The target is a HigA-family addiction module antidote protein from Gammaproteobacteria: MTMINPPHPGGLIAEYLEDYGVSLRALARDLDVSPSALSKVATGKTAISPDMALRLEAGLGIAARLWLAMQAAYDLSRARAVLDLSRVVPSPHTHNALTH

The starting binder is an antibody Fv: VH: QVQLVQSGAEVKKPGSSVKVSCKASGGKKNRLNISWVRQAPGQGLEWMGGIDQTLEETNYAQKFQGRVTITADESTSTAYMELSSLRSEDTAVYYCARMKRSKGSGGSPYGYTFDIWGQGTTVTVSS VL: QSALTQPASVSASPGQSITISCTGTSSDVGGFNYVSWYQQHPGKAPKLLIFDVSKAPSGVSHRFSGSKSGNTASLTISGLQAEDEADYYCSSSLDPDTYVFGTGTKVTVL

The predicted pose of the binder on its target:
Amino acid sequence: MTMINPPHPGGLIAEYLEDYGVSLRALARDLDVSPSALSKVATGKTAISPDMALRLEAGLGIAARLWLAMQAAYDLSRARAVLDLSRVVPSPHTHNALTH
Amino acid sequence: QVQLVQSGAEVKKPGSSVKVSCKASGGKKNRLNISWVRQAPGQGLEWMGGIDQTLEETNYAQKFQGRVTITADESTSTAYMELSSLRSEDTAVYYCARMKRSKGSGGSPYGYTFDIWGQGTTVTVSS
Amino acid sequence: QSALTQPASVSASPGQSITISCTGTSSDVGGFNYVSWYQQHPGKAPKLLIFDVSKAPSGVSHRFSGSKSGNTASLTISGLQAEDEADYYCSSSLDPDTYVFGTGTKVTVL
């Protein structure tokens, strides 16, 4: 199975701003965060925190759990590209339960 | 229908600075997302940096960090690139290009495509 | 890092197909689906041919197609024509927040 590179969830924020013609500063004000904090999340420089995920749910209507799940999927994709797992020892008690 | 029109050719002495403008016309007045790309004679394309006004971010290639400044004036739909401490190897054609954000999956949220290019500005640095 | 690697030149006769490779790393071509291809005729600005690996903007001939496998992207020009003689550059997003072009390929139509 080929690994899929999931998009960083910040891309949805950028698309929203462009699609609806909303300024970064206007959305930041509506979410009660600094423009810098919002920009860092939107650019992927900062992970979406639970606090930010709840603000995005309240403001944009997309569930906080979805924001966090997208962030986790992105982080796992990047980590898989760089981590060397060859020295990890699989558990003989549980590992066979996970077959794809 | 959107066009990018750049300022005219420049001849500069080593150690000086150059500032090239890039004006967007033929479209709605909007936030300006512009990259700067140069091409030395007989050489390939080299990305210098860009400004994303939607996200209020400016990013530079490491090679040019500290020498290049990219700005934009939204009210005039004009972007600028200033390169300081010019050397003879900075002789090149300098292009501006509109950055269009890619939609959908596939990694970076800021995948850009350079869909409209300016005509280029020749900068000659001679001693 | 370094520019994406492309062959210096490729040539073929009219009507033939050619493929131009663009090889990078997991930090650029391998890590993103944001690979583009540009055509540049002498003395002219580059023109976008392919974006997002395989998509073409309106007005670009369907003779141009793009694909990617691993760290290598490819541009295929089918039914080669005289006007296809130009320089071709790939580009990719580079982690984080930057961009890189390929070394360029001169296509000659024999």

Binder residues are marked HC for the heavy chain or LC for the light chain, and numbering runs sequentially along each chain. All structures and binding changes here are computed predictions, with nothing measured at the bench.

The site is mostly helical. Target A14, L17, A42 and T43 form a largely nonpolar patch, with acidic E15, E18 and D19 and basic R25 and K45 around it. The binder's CDR-H2 loop covers the patch and meets the basic residues, while CDR-H3 reaches the acids and the target loop around P7 and H8. The light chain contacts target R78. Each variant is compared with the baseline, the best design so far.

LC D97, in CDR-L3, only grazes target T43 and K45. Is LC D97G an upgrade? No, it is predicted to be more of a sidegrade, and the baseline stays. Glycine makes no lasting contact, which suggests that the aspartate contributes little in this design.

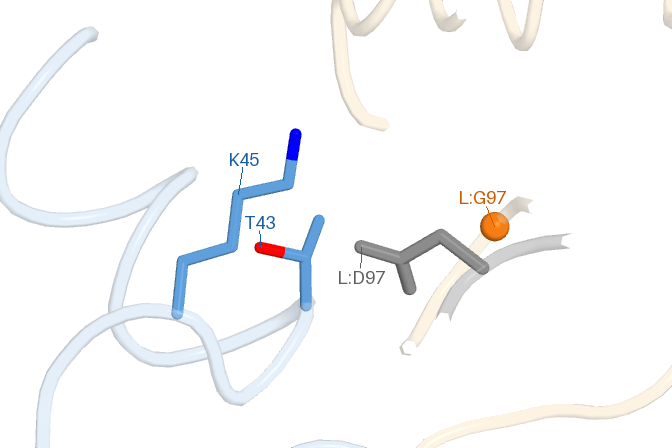
LC D97G beside target T43 and K45, with the old side chain in gray, the new one in orange and target residues in blue. Here and below, any dashes link polar atoms that lie close in one sampled model; some don't hold up in repeat predictions, and the text doesn't count them.

HC G104, in CDR-H3, brushes target E15. Does HC G104R tend to improve or spoil binding? In the prediction, it tends to spoil it. The variant cannot be placed reliably on the target, so its contacts are unknown. Arginine near an acid looks attractive, but the loop may need glycine's small size or flexibility here.

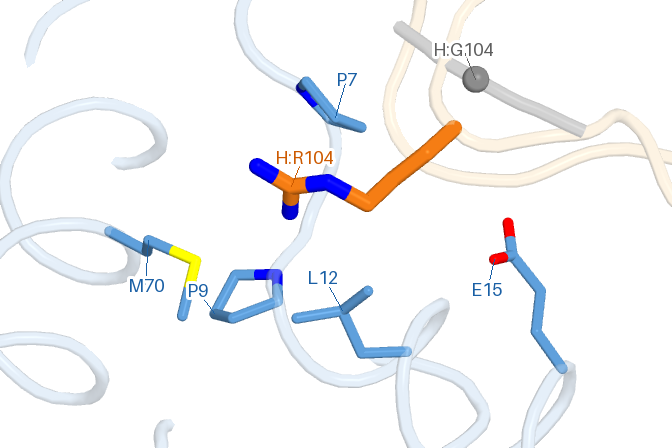
HC G104R with target P7, P9, L12, E15 and M70.

HC R31, in CDR-H1, hydrogen-bonds to the backbone of target L17 and V22. HC L55, in CDR-H2, rests against target A14, A42 and T43, and its backbone bonds to target S39. Does binding survive HC R31L+L55D intact? No, it is predicted to weaken sharply, and no dependable pose emerges. Burying a charge in the nonpolar patch is probably costly, as is losing arginine's hydrogen bonds, but the effects cannot be separated.

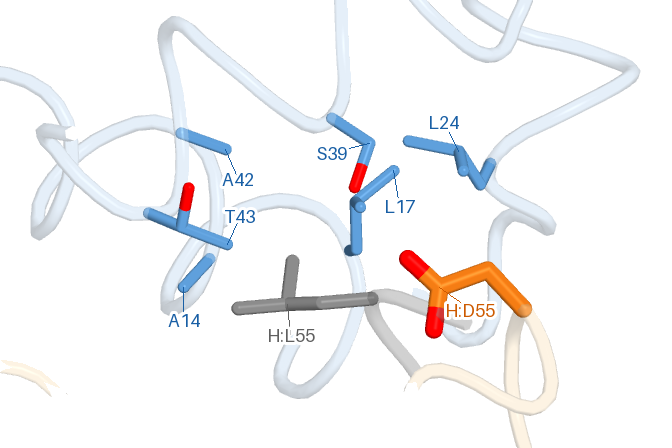
HC L55D, laid onto the earlier design's pose, with target A14, L17, L24, S39, A42 and T43.

HC R101, in CDR-H3, lies against target A14 and forms a salt bridge with target E18, while LC S26, in CDR-L1, has no regular partner. Is HC R101Q + LC S26R going to bind the target worse? Yes, far worse by the model's estimate, with the pose left uncertain. Neutral glutamine cannot keep the salt bridge, which makes it the likelier culprit, though the LC edit may contribute.

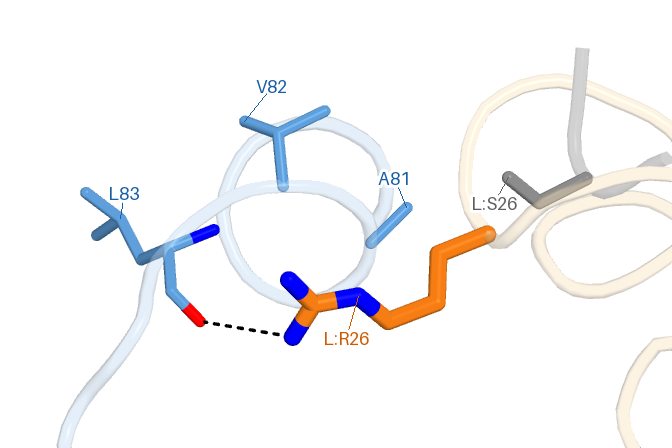
LC S26R with target A81, V82 and L83.

HC G107, in CDR-H3, makes a backbone-to-backbone hydrogen bond with target H8. Is HC G107Y an upgrade? No, a predicted downgrade. There is no trustworthy structure to inspect, but a bulky ring may keep the backbones from approaching as closely as glycine allows.

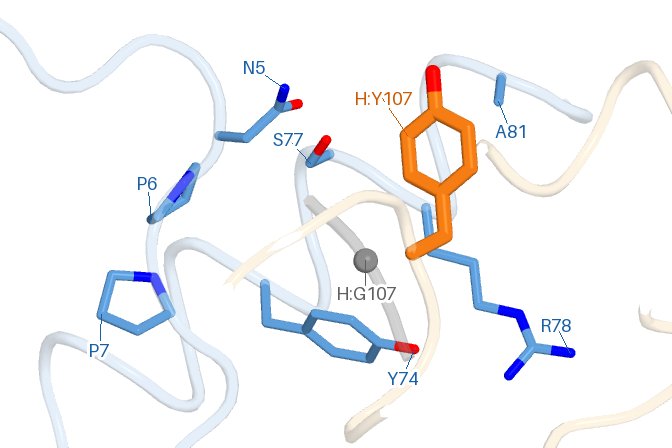
HC G107Y with target N5, P6, P7, Y74, S77, R78 and A81.

Further along CDR-H3, HC Y110 leans on target T43 and hydrogen-bonds to the backbone of target T43 and G44. Does HC Y110E tend to help or spoil binding? It is predicted to spoil it badly, and the new contacts are unresolved. One possibility is that a negative charge sits poorly beside the target's backbone carbonyl oxygens.

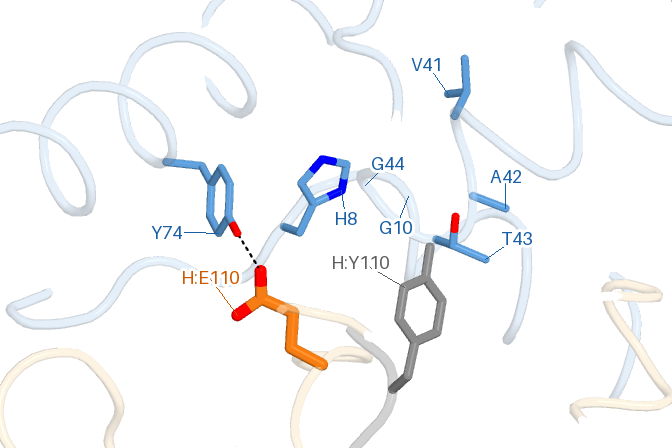
HC Y110E with target H8, G10, V41, A42, T43, G44 and Y74.

HC L55 covers target A14, A42 and T43 with its side chain and reaches target S39 through its backbone. Does binding survive HC L55G intact? No, computed binding falls steeply, with no clear pose. Glycine presumably leaves the nonpolar patch uncovered and may loosen the loop. Since this edit comes alone, it shows that the position matters in its own right.

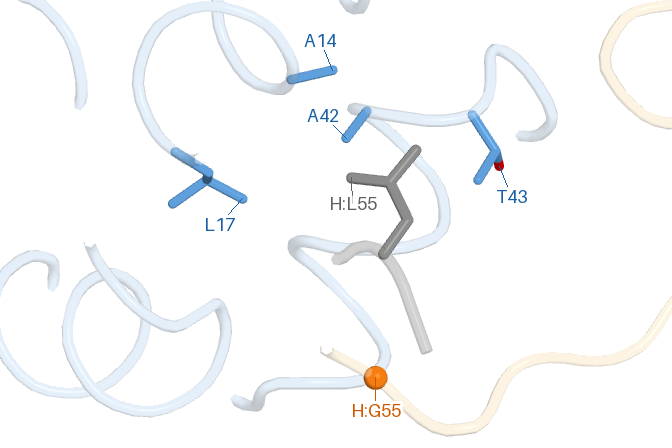
HC L55G, laid onto the earlier design's pose, with target A14, L17, A42 and T43.

HC G106, in CDR-H3, skims target P7, much as LC D97 skims target T43 and K45. Will HC G106L + LC D97H bind worse? No, about equally in the model, so the starting design remains the baseline. Leucine just reaches target N5 and histidine settles against target K45, contacts that seem too peripheral to matter much.

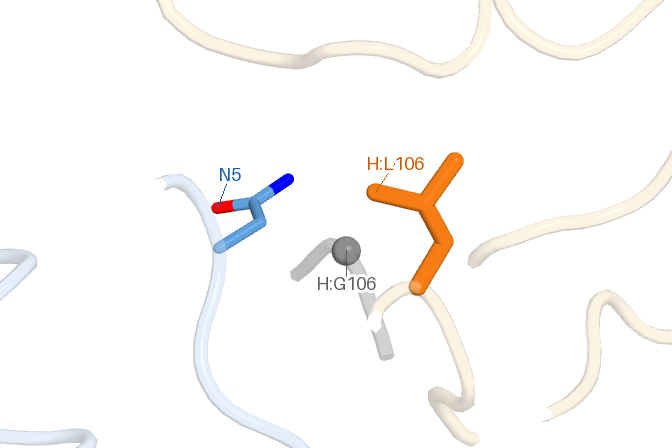
HC G106L beside target N5.

HC E57, in CDR-H2, hydrogen-bonds to target S39, rests on T43 and forms a salt bridge with K45. HC R101 engages target A14 and E18. Is HC E57T+R101N an upgrade? No, a large predicted downgrade, without a reliable pose. Each edit removes a charge that had an opposite partner on the target, a plausible cause, though neither edit is tested alone.

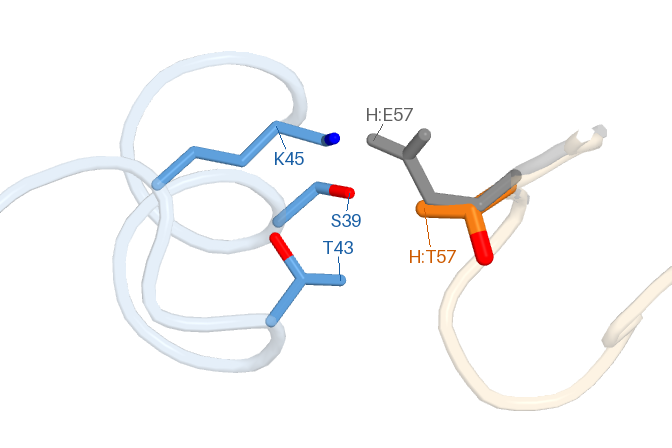
HC E57T with target S39, T43 and K45.

HC L55 sits on target A14, A42 and T43, and HC Y110 bonds to the backbone of target T43 and G44. Does HC L55V+Y110N tend to improve or spoil binding? It is predicted to improve it, and both edits enter the baseline.

Valine keeps the packing against target A14 and T43 and the backbone bond to S39, while asparagine only grazes T43. These reduced contacts do not explain the gain, and neither edit can take the credit alone. They do suggest that a smaller hydrophobic residue suffices at HC 55, and that HC Y110E suffers more from adding a charge than from losing a ring.

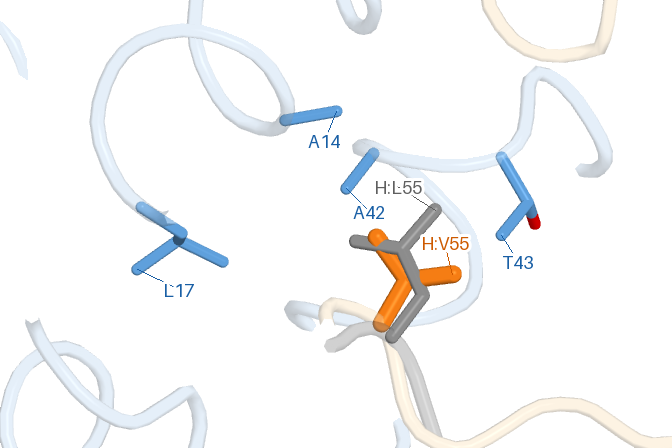
HC L55V with target A14, L17, A42 and T43.

HC K103, in CDR-H3, forms a salt bridge with target D19. Does binding survive HC K103R intact? Yes, and it is predicted to improve, so the edit is carried forward. Arginine keeps the bridge to target D19, adds one to E18 and lies against E15. Its broad guanidinium group probably spans this cluster of acids better than lysine's compact amine.

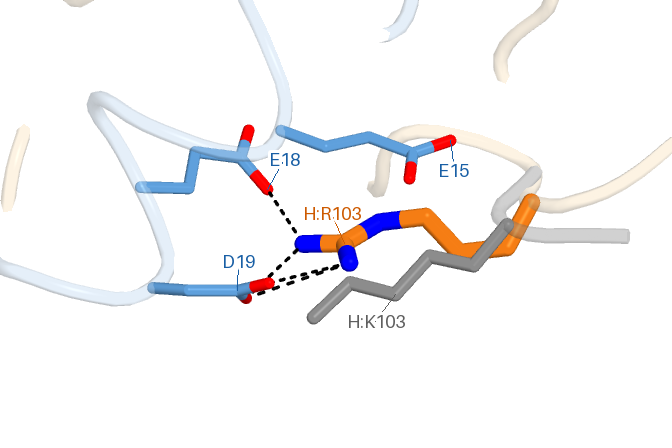
HC K103R with target E15, E18 and D19.

In this baseline LC G31, in CDR-L1, makes only glancing contact with target N5 and R78. Is LC G31N going to bind worse? No, it is expected to bind about equally, and it is not kept. Asparagine gains a hydrogen bond to target R78, but at the rim of an interface such a bond may do little more than replace one to water.

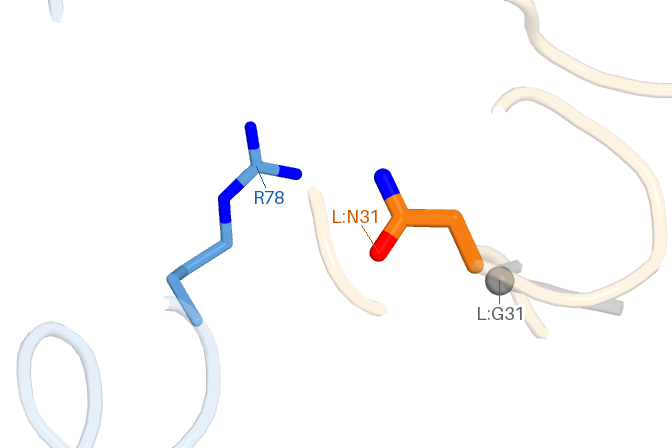
LC G31N beside target R78.

HC K29, in CDR-H1, has no consistent contact with the target. Is HC K29S an upgrade? No, a computed sidegrade, which leaves the baseline unchanged. Serine finds no partner either, so the charge at this position appears dispensable.

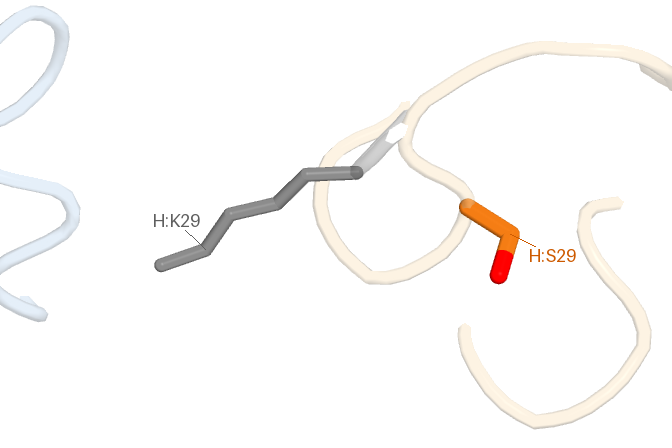
HC K29S, with the old binder laid onto the new pose and no target residue close enough to draw.

HC V55 nestles against target A14 and T43, its backbone bonded to target S39. Does HC V55F tend to improve or spoil binding? In the model it tends to spoil it, so valine stays.

The phenylalanine touches more of the target, spanning A14, L17, L24, S39, A42 and T43, and HC S105 gains a hydrogen bond to the backbone of target N5. But the bond to target S39 disappears, HC E56 loses its packing against target L24 and R25, and HC E57 loses its packing against target T43. The ring likely makes room for itself at its neighbors' expense.

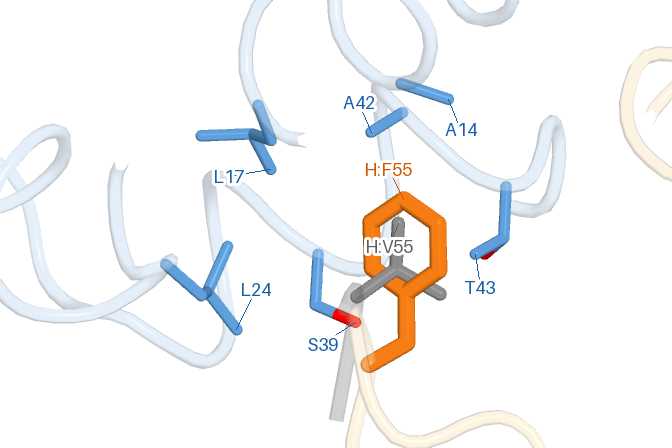
HC V55F with target A14, L17, L24, S39, A42 and T43.

HC K29 has no steady partner, and LC G31 lightly touches target N5 and R78. Does binding survive HC K29S + LC G31N intact? Yes, it is predicted to stay about the same, and neither edit is adopted. This time LC N31 makes a backbone hydrogen bond to target N5. Edits that look neutral separately also look neutral together here.

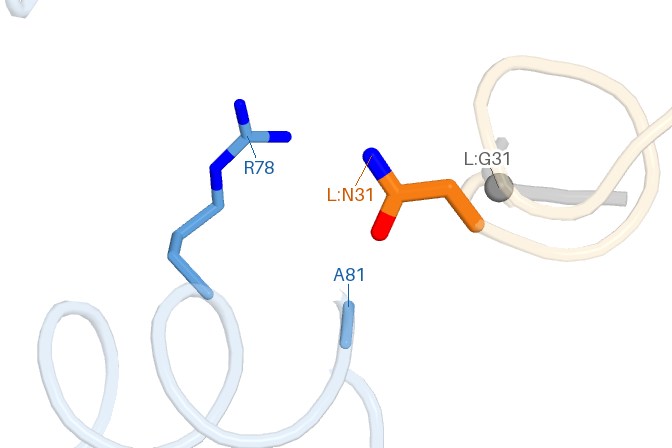
LC G31N with target R78 and A81.

HC E57 now rests against target T43 and K45 and forms a salt bridge with the latter. LC P57, in CDR-L2, makes no sustained contact. Will HC E57D + LC P57A bind worse? No, it is predicted to bind better, and both edits join the baseline.

Aspartate keeps the salt bridge and the contact with target T43, HC V55 now reaches target A42, and LC A57 stays out of the interface. The shorter acid may let CDR-H2 seat more snugly, although an indirect effect of the LC edit cannot be excluded.

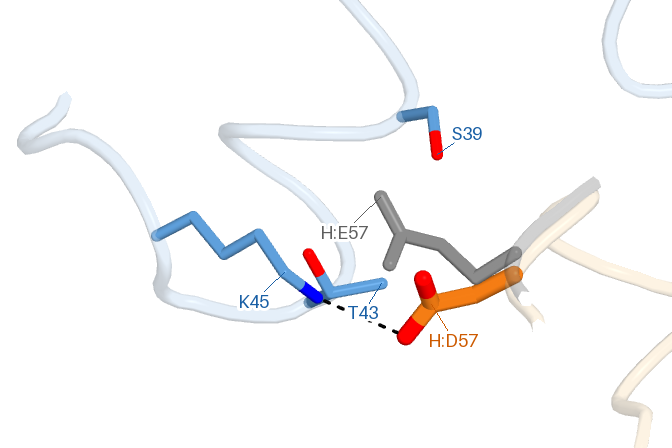
HC E57D with target S39, T43 and K45.

HC I34, in CDR-H1, has no regular target contact, and LC G31 still skims target N5 and R78. Is HC I34V + LC G31N an upgrade? No, the model makes it a sidegrade, and the baseline holds. Valine finds no partner, and LC N31 again makes a backbone bond to target N5 with no evident benefit.

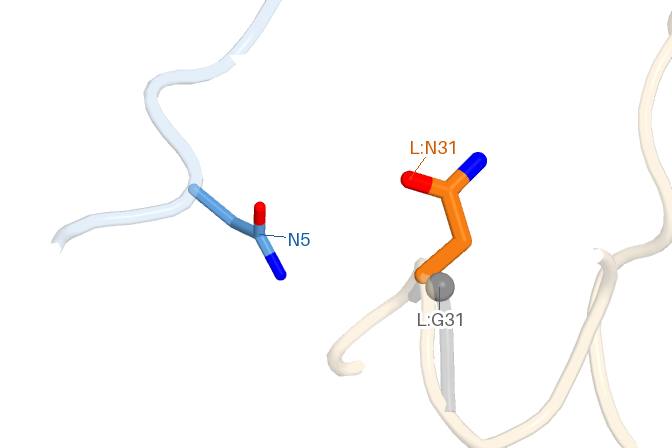
LC G31N beside target N5.

HC N33, in CDR-H1, just reaches target E18, and HC S105, in CDR-H3, brushes target N5 and P7. Does HC N33F+S105T tend to improve or spoil binding? It is predicted to spoil it severely.

Phenylalanine makes no stable contact, and threonine only grazes target E15. HC N59 gains a hydrogen bond to target K45, but packing is lost between HC R101 and target E18, and between HC P109 and target H8. The added bulk of either edit, or both, may shift CDR-H3 out of position.

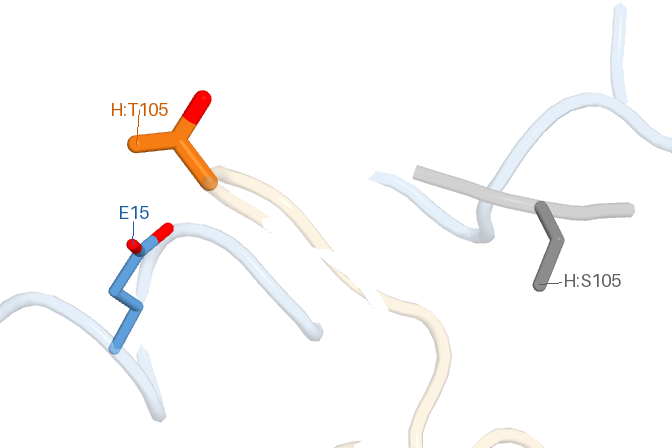
HC S105T beside target E15, with the old binder laid onto the new pose.

The best design overall carries HC L55V+E57D+K103R+Y110N and LC P57A. It is predicted to bind far better than the start, with moderate confidence in the modelled interface.

Its sequence is: VH: QVQLVQSGAEVKKPGSSVKVSCKASGGKKNRLNISWVRQAPGQGLEWMGGIDQTVEDTNYAQKFQGRVTITADESTSTAYMELSSLRSEDTAVYYCARMKRSRGSGGSPNGYTFDIWGQGTTVTVSS VL: QSALTQPASVSASPGQSITISCTGTSSDVGGFNYVSWYQQHPGKAPKLLIFDVSKAASGVSHRFSGSKSGNTASLTISGLQAEDEADYYCSSSLDPDTYVFGTGTKVTVL

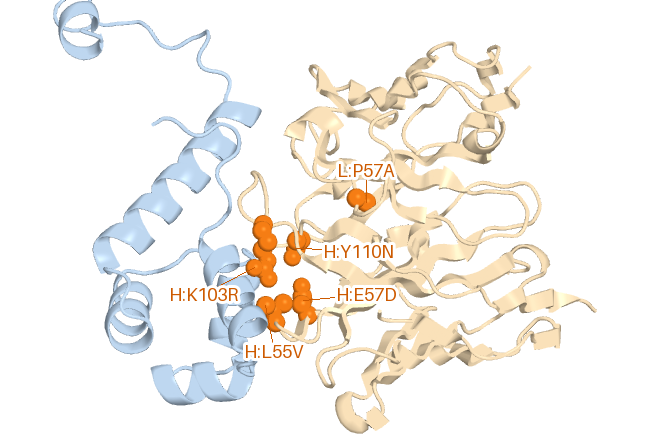
The whole final complex, with the target in pale blue, the binder in pale orange and side chains that differ from the start as orange spheres.

So what does this target want? The predictions favor a heavy-chain interface with a modest hydrophobic side chain flanked by matched charges. At HC 55, valine suits the patch of target A14, A42 and T43, whereas glycine seems too small and phenylalanine too large. Beside it they favor acids, with HC E56 facing target R25 and HC D57 facing target K45, which LC D97 also engages in the final model. The target's acidic stretch calls for arginines: HC R101 pairs with E18, and HC R103, the one improvement traced to a single edit, pairs with E18 and D19. HC R31, T54 and P109 complete the contact around target L17, H8 and T43.

The predictions argue against large side chains at HC G104 and G107, and against glutamate at HC 110, where neutral asparagine is tolerated alongside HC V55. Evidence from paired edits also warns against neutralizing HC 57 or 101, putting a charge at HC 55, or adding bulk at HC 33 and 105. Edits at HC 29, LC 31 and LC 97 barely move predicted binding, so the fit of the central loops appears to matter more than extra contacts at the rim.